Biochemist: What surface does this minibinder cover on its target, the DUF3299 domain-containing protein from Cytophagales?

Structural biologist: A patch of loops, strands and a short helix, rich in aromatic side chains with a few charges among them. Every structure and binding effect here is computed; none of these binders has been made or assayed.

Biochemist: The target sequence is MKKILGLVFVLCLFIGAESQAQQKISWEQLQDVKFKRRYNATYDAFFHYPVFGNKVKALEGKDVILTGYMIPLDVAAGMYALSAVPYSMCFFCGGAGPESVLGLIFKKPGRRYRTDEYISFRGTFRLNAADVENFNYILEEAVLVPS

The starting binder is KKKKFKKFRKFLKKKFKKKKKKPSKSEFNEVFSEFSKIIGEKEPSRASVFVIFMNALFDILLQ

Structure prediction before any mutation:
């Protein structure tokens, strides 16, 4: 009697771990943004600040999956970016705007990554409208998704 | 940061004057080096330098 009840309890726990709603998003969706030139007093200079569209705003706080090209920026500091295009073609050159990159903040220290590995990450999607020292798009608690 | 960033922005304008083409990897390394030099002796985060350079260059090229 108790042994049978214990087995049912354990089985129910495994069954109850059903999927969270996850969204696979694309770089095309992240194009829903405009930029406004505004004065920044900290730097005594103008910067282009994002004005996020409704489709992008609707993603904030959601658990999402994004695939792109890995750019390790500062491995010792744990700073990585995910790009819509390979590093040699990235927005440094004005070919693509700030909407084509996303900052990764890992949940735990990950493996080493080479530049331009094409990888999927899952995390919490965040928007940055005001801090010129950070990316406009950020993926928090990021974890590698095996492809 | 104010006065140091004005100097850094002048460096970017001079380095990327009337060039409407993609900077080389060596040009980006010079930018990172110059930013580190201008801000101070402490090694800045490469990600912060990357983002600030990106935003500054984006504004310069759109002028």
């Amino acid at each position: 009697m108790k042994k049978i009840l214990g087995l049912v309890f354990v089985l129910c726990l495994f069954i109850g771990a059903e999927s969270q709603a996850q969204q696979k998003i694309s770089w095309e969706q992240l194009q829903d943004v405009k930029f406004k030139r505004r004065y920044n007093a900290t730097y005594d200079a103008f910067f282009h600040y994002p004005v996020f569209g409704n489709k992008v705003k609707a993603l904030e706080g959601k658990d999402v999956i994004l695939t792109g090209y890995m750019i390790p920026l500062d491995v010792a500091a744990g700073m990585y970016a995910l790009s819509a295009v390979p590093y040699s073609m990235c927005f440094f050159c004005g070919g693509a705007g700030p909407e084509s990159v996303l900052g990764l903040i890992f949940k735990k220290p990950g493996r080493r990554y080479r530049t331009d590995e094409y990888i999927s990450f899952r995390g919490t999607f965040r928007l940055n409208a005001a801090d010129v020292e950070n990316f406009n798009y950020i993926l928090e608690e990021a974890v590698l998704v095996p492809s | 940061k104010k006065k140091k960033f004005k100097k850094f922005r002048k460096f970017l304008k001079k380095k990327f004057k009337k060039k409407k083409k993609k900077p080389s990897k060596s040009e980006f390394n010079e930018v990172f080096s110059e930013f580190s030099k201008i801000i101070g002796e402490k090694e800045p985060s490469r990600a912060s330098v990357f983002v600030i350079f990106m935003n500054a260059l984006f504004d310069i090229l759109l002028q």

That is our reference until a mutant beats it. In the binder's third helix, D59 forms a salt bridge with target R37 and a hydrogen bond with target H48, while L61 has no steady contact. Would D59K with L61V mature affinity?

Structural biologist: No, predicted affinity erodes, and the mutant has no reliable pose. Lysine facing that arginine probably turns attraction into repulsion, though L61V may contribute.

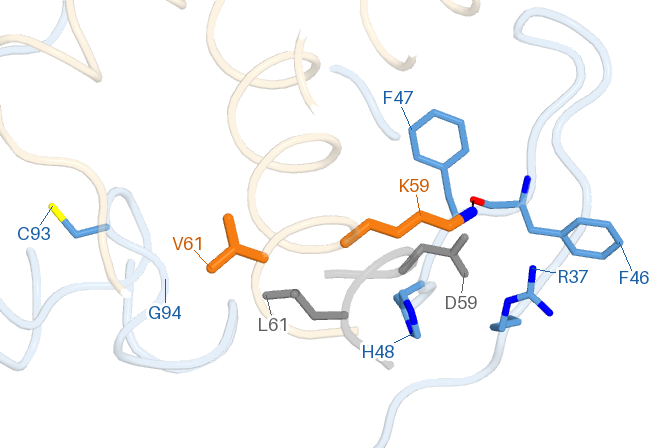
D59K and L61V near target R37 and H48, with old side chains gray, new ones orange and target residues blue. In every panel, a dashed line is a polar contact in that particular model; a bond that most other predictions lack is treated as absent in the text.

Biochemist: Binder K1 rests on target Y43 and pairs with target E133. Would dropping K1R mean missing a better binder?

Structural biologist: No, it should bind about the same. Arginine keeps those contacts, touches target T42 and hydrogen-bonds to Y43. Either positive side chain seems to serve, so K1 stays.

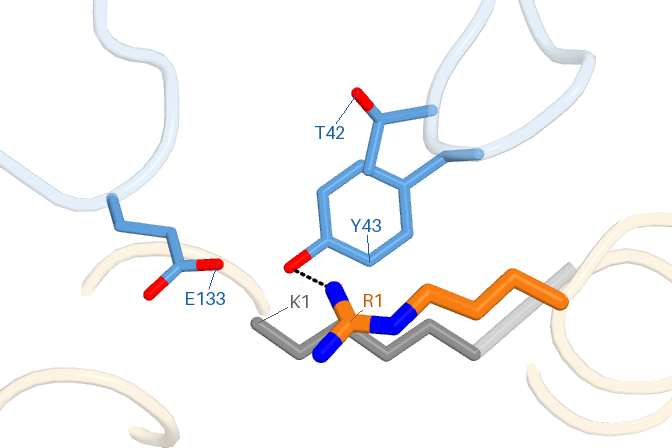
K1R with target T42, Y43 and E133.

Biochemist: F28, in the binder's second helix, lies against target F92 and C93; binder L57, in the third, grazes F92. Does F28M with L57E cost us anything?

Structural biologist: Yes, predicted binding falls, with no dependable placement. Losing a ring or putting a charge beside phenylalanine could each explain it.

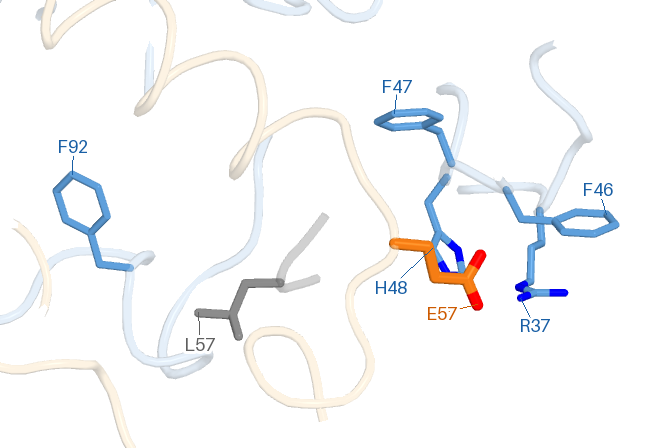
L57E laid onto the earlier pose, with target F92 and H48.

Biochemist: In the binder's third helix, A47 touches target M79 and F53 has no lasting contact. Rate A47W with F53K: helps, hurts or neutral?

Structural biologist: The prediction is that it hurts, and docking becomes uncertain. Tryptophan may be too large for alanine's space, but the substitutions can't be separated.

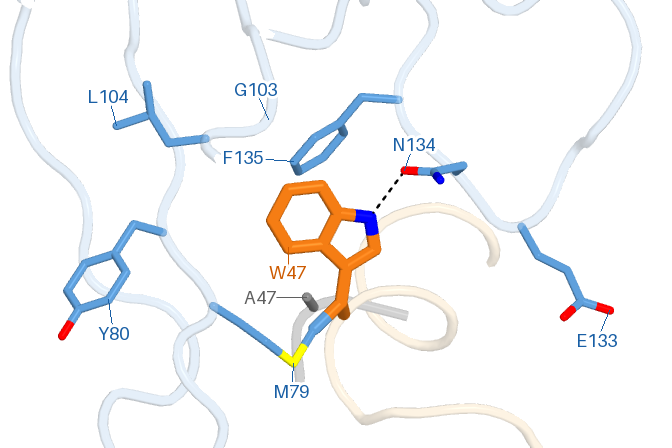
A47W with target M79, Y80 and F135.

Biochemist: Further along that helix, F58 touches target P98. What happens to binding with F58Y?

Structural biologist: Predicted binding increases. Tyrosine keeps P98 and also reaches target H48, F91 and G97, so broader packing is the likely reason. This becomes the reference.

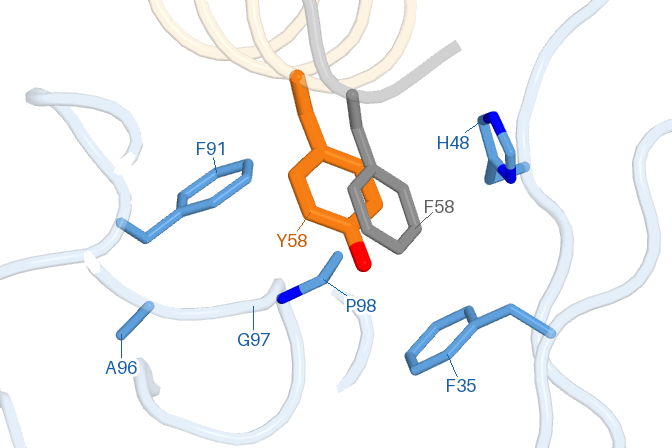
F58Y with target H48, F91, G97 and P98.

Biochemist: I52, on the same helix, nestles among target Y43, F47, V132 and E133. Is I52K affinity-maturing?

Structural biologist: No, computed affinity erodes sharply, and no convincing pose emerges. Despite the nearby glutamate, this spot is mostly hydrophobic, and burying a charge is probably costly.

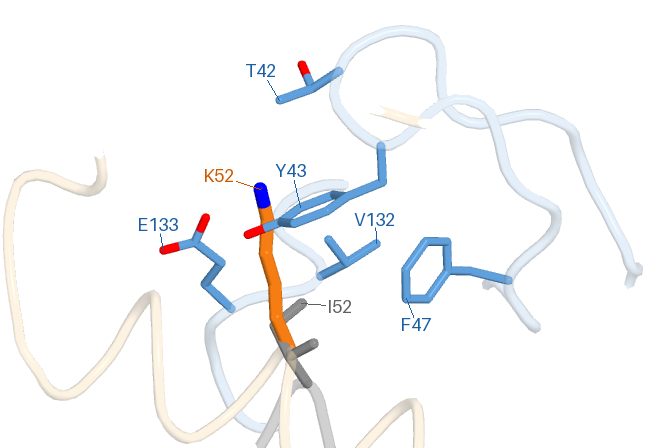
I52K laid onto the earlier pose, with target Y43, F47, V132 and E133.

Biochemist: Back to binder F53, which has no regular partner on the target. Would skipping F53V mean missing a better binder?

Structural biologist: Yes, it is predicted to bind far better and becomes the reference. Valine makes no steady contact either. Elsewhere, binder K22 gains hydrogen bonds to the backbone of target P86, Y87 and M89, binder R9 is no longer close to the like-charged target R37, and contacts with target V132 lapse. A smaller hydrophobic side chain may let the binder settle differently, but that is inference.

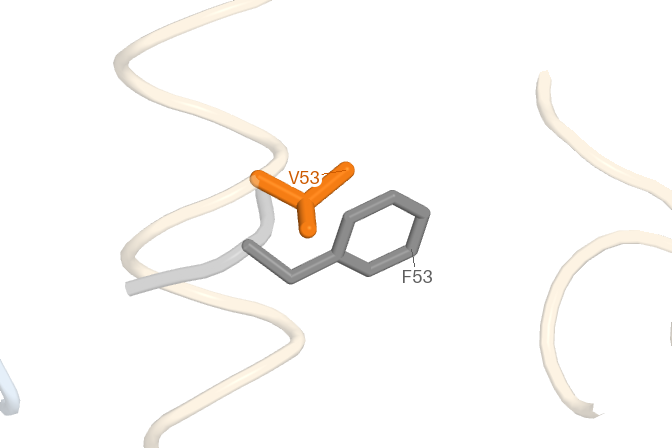
F53V, with no target residue close enough to draw.

Biochemist: Binder F35, in the second helix, touches target Y43; binder M54, in the third, meets target F91 and F92. Is there a cost to F35L with M54I?

Structural biologist: Yes, a large predicted loss. Leucine lets go of Y43, while isoleucine keeps both rings and adds target P98 and V101. The shorter leucine or the branched isoleucine might fit poorly, despite those additions.

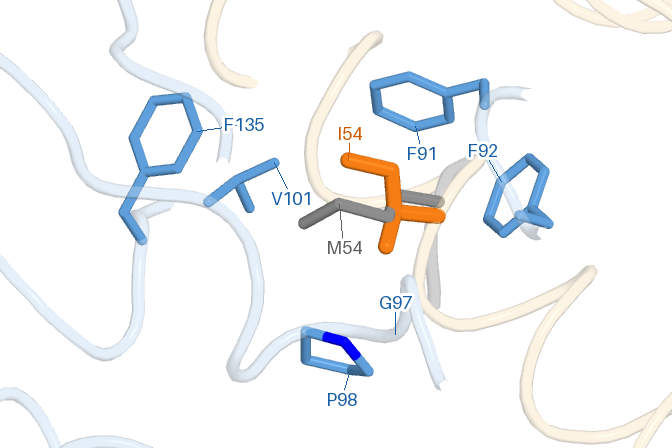
M54I with target F91, F92, P98 and V101.

Biochemist: K22 makes those backbone bonds from a binder loop, and F50, in the third helix, sits among target L73, Y87, F91 and F135. How do you rate K22Y with F50V?

Structural biologist: It hurts in the model, and the binder shifts. Tyrosine moves to target F92, C93 and G94, and valine touches only target M79. I suspect valine underfills the hydrophobic cluster, though neither change is isolated.

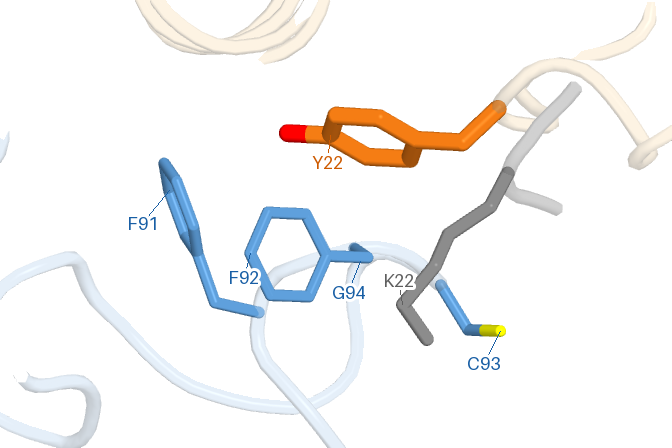
K22Y with target F92, C93 and G94, the old binder laid onto the new pose.

Biochemist: Binder L61 now just brushes target F92. Suppose we introduce L61K?

Structural biologist: Predicted binding stays put, so L61 remains. Lysine lies against target G94, and this peripheral position apparently tolerates charge. Binder K22 loses its bonds to target P86 and Y87, suggesting they are dispensable.

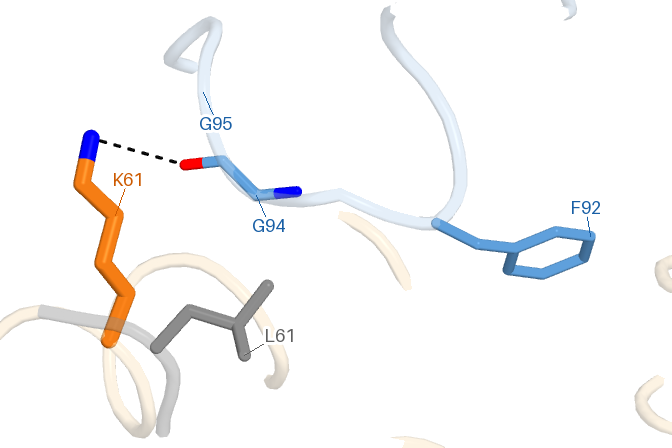
L61K with target F92, G94 and G95.

Biochemist: F5, in the binder's first helix, covers target Y43, A45 and F47. Binder N55, in the third, touches target F47 and H48 and bonds to H48's backbone. Would F5W with N55Q mature affinity?

Structural biologist: No, modelled affinity drops steeply. Tryptophan keeps the same partners, but glutamine leaves its own for the backbone of target V132. The longer amide may be misplaced, though tryptophan's bulk could also matter.

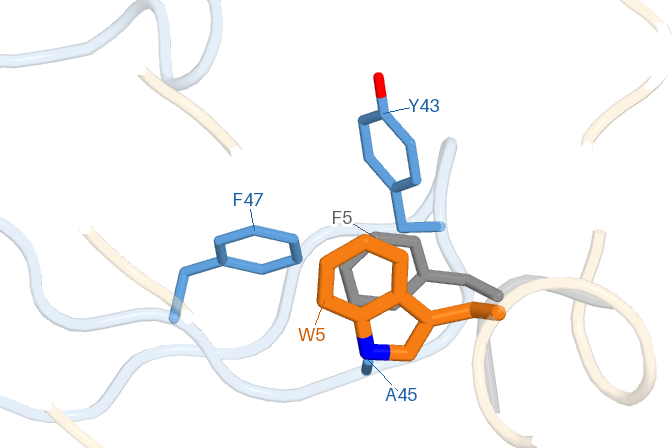
F5W with target Y43, A45 and F47.

Biochemist: Binder Y58 now spans target F35, H48, F92, G97 and P98. If we drop Y58P, do we miss a better binder?

Structural biologist: No, predicted binding declines. Proline retains only H48. It gives up the ring's packing and, lacking a backbone NH, probably disturbs the helix.

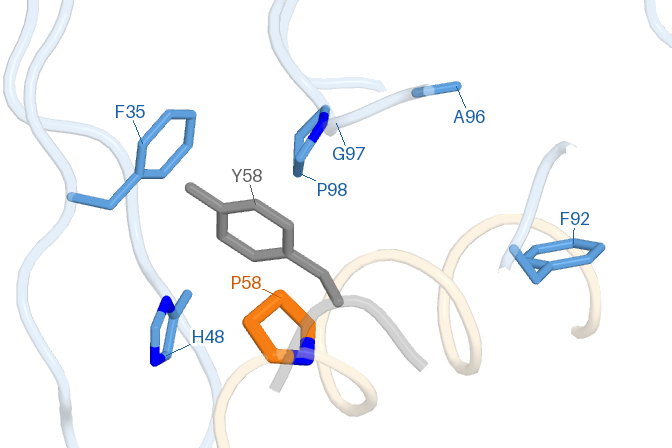
Y58P with target F35, H48, F92 and P98.

Biochemist: Binder L57 now rests against target F92. Does L57K cost anything?

Structural biologist: Yes, the computed loss is large, with no trustworthy pose. The earlier mutant carrying glutamate here also lost ground, so this position probably needs to stay hydrophobic.

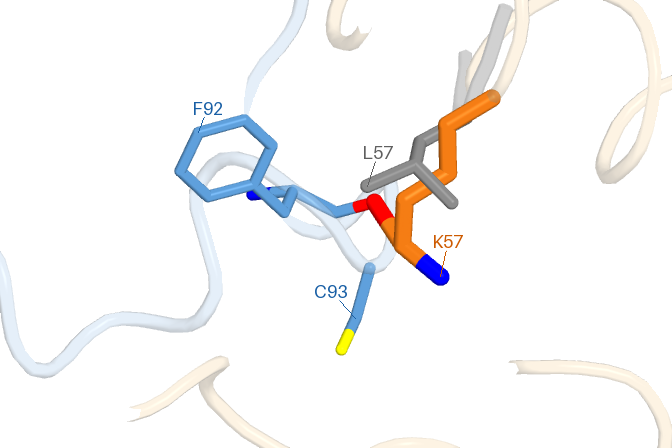
L57K with target F92 and C93.

Biochemist: K3, in the binder's first helix, has no stable contact; binder V51, in the third, meets target E133, N134 and F135. Does K3Q with V51I help, hurt or neither?

Structural biologist: It is predicted to hurt badly. Glutamine skims target D44, and isoleucine keeps valine's partners, yet the binder shifts. An extra carbon might crowd a snug site, but the contacts don't settle it.

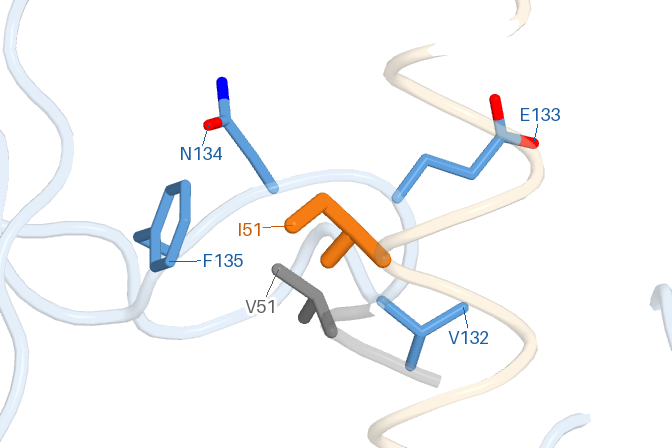
V51I with target E133, N134 and F135.

Biochemist: R46, early in the binder's third helix, hydrogen-bonds to the backbone of target L73 and touches target D74. What happens with R46N?

Structural biologist: Expected binding decreases greatly. Asparagine holds no steady contact, and the pose moves. It presumably lacks the reach, and the positive charge that suits an aspartate neighbor.

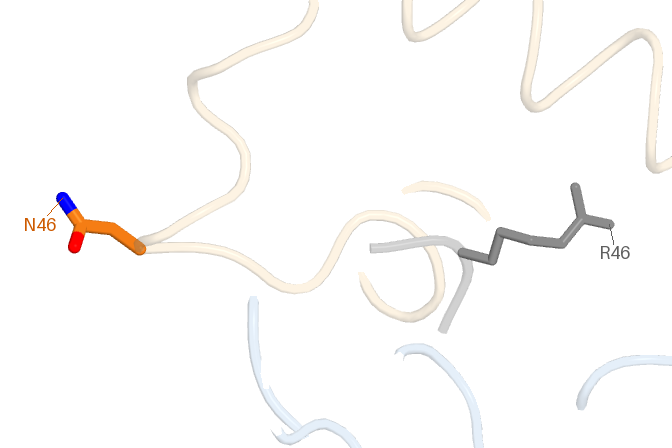
R46N, the old binder laid onto the new pose, with no target residue close enough to draw.

Biochemist: Take binder F5 again, on target Y43, A45 and F47. Would F5Y count as affinity-maturing?

Structural biologist: No, predicted affinity stays flat, and F5 stays. Tyrosine has the same partners, so its hydroxyl seems to add nothing.

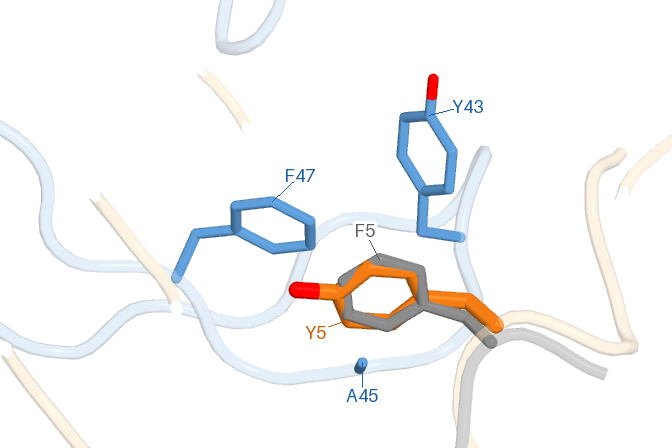
F5Y with target Y43, A45 and F47.

Biochemist: Neither K25, in the binder's second helix, nor P44, in the following loop, holds a steady contact in the reference. Would leaving out K25Q with P44L mean missing a better binder?

Structural biologist: Yes, keep it as the reference; it is predicted to bind better. Glutamine hydrogen-bonds to target Y87 and the backbone of target F91, while leucine leans on target E133. Two idle positions now engage the target, and either could account for the gain.

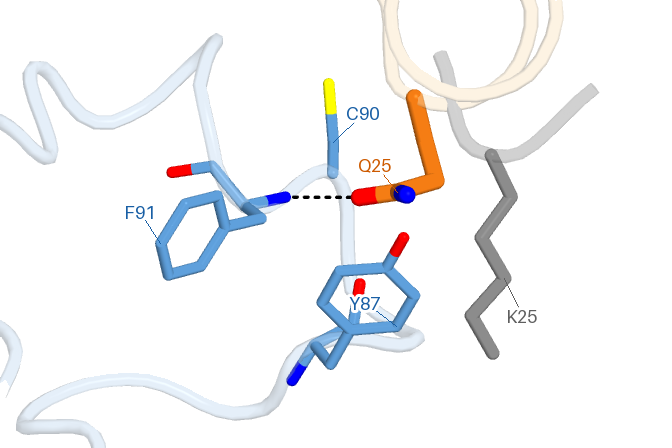
K25Q with target Y87, C90 and F91, the old binder laid onto the new pose.

Biochemist: Which design comes out best?

Structural biologist: The one combining F58Y, F53V, K25Q and P44L. It has a confidently modelled interface and is predicted to bind far better than the start.

Its sequence is KKKKFKKFRKFLKKKFKKKKKKPSQSEFNEVFSEFSKIIGEKELSRASVFVIVMNALYDILLQ

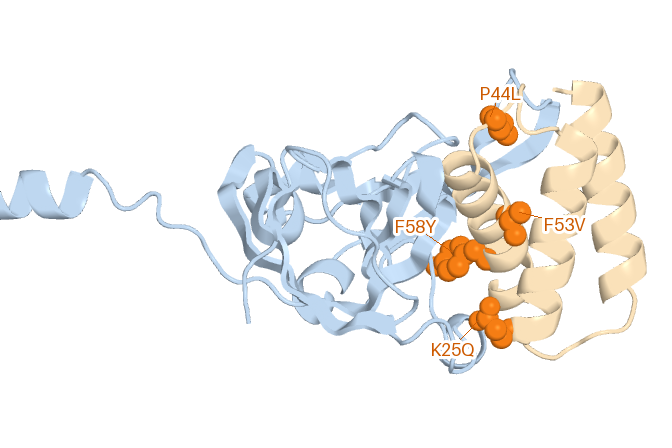
The final complex, target pale blue and binder pale orange, with the changed side chains as orange spheres.

Biochemist: So what does this target want from a binder?

Structural biologist: The predictions favor a hydrophobic face on the binder's third helix, with I52 against target Y43 and F47, L57 against target F92, and tyrosine at 58 across target H48 and P98. Binder R46 supplies reach toward target L73 and D74. Valine is favored at binder position 53, apparently indirectly.

Paired substitutions give weaker support for keeping binder F28, F50, V51, M54, N55 and D59, the last opposite target R37, and for adding Q25 and L44. The binder tolerates lysine or arginine at 1, phenylalanine or tyrosine at 5, and leucine or lysine at 61. The predictions argue against charge at 52 or 57, proline at 58, and a short neutral side chain at 46.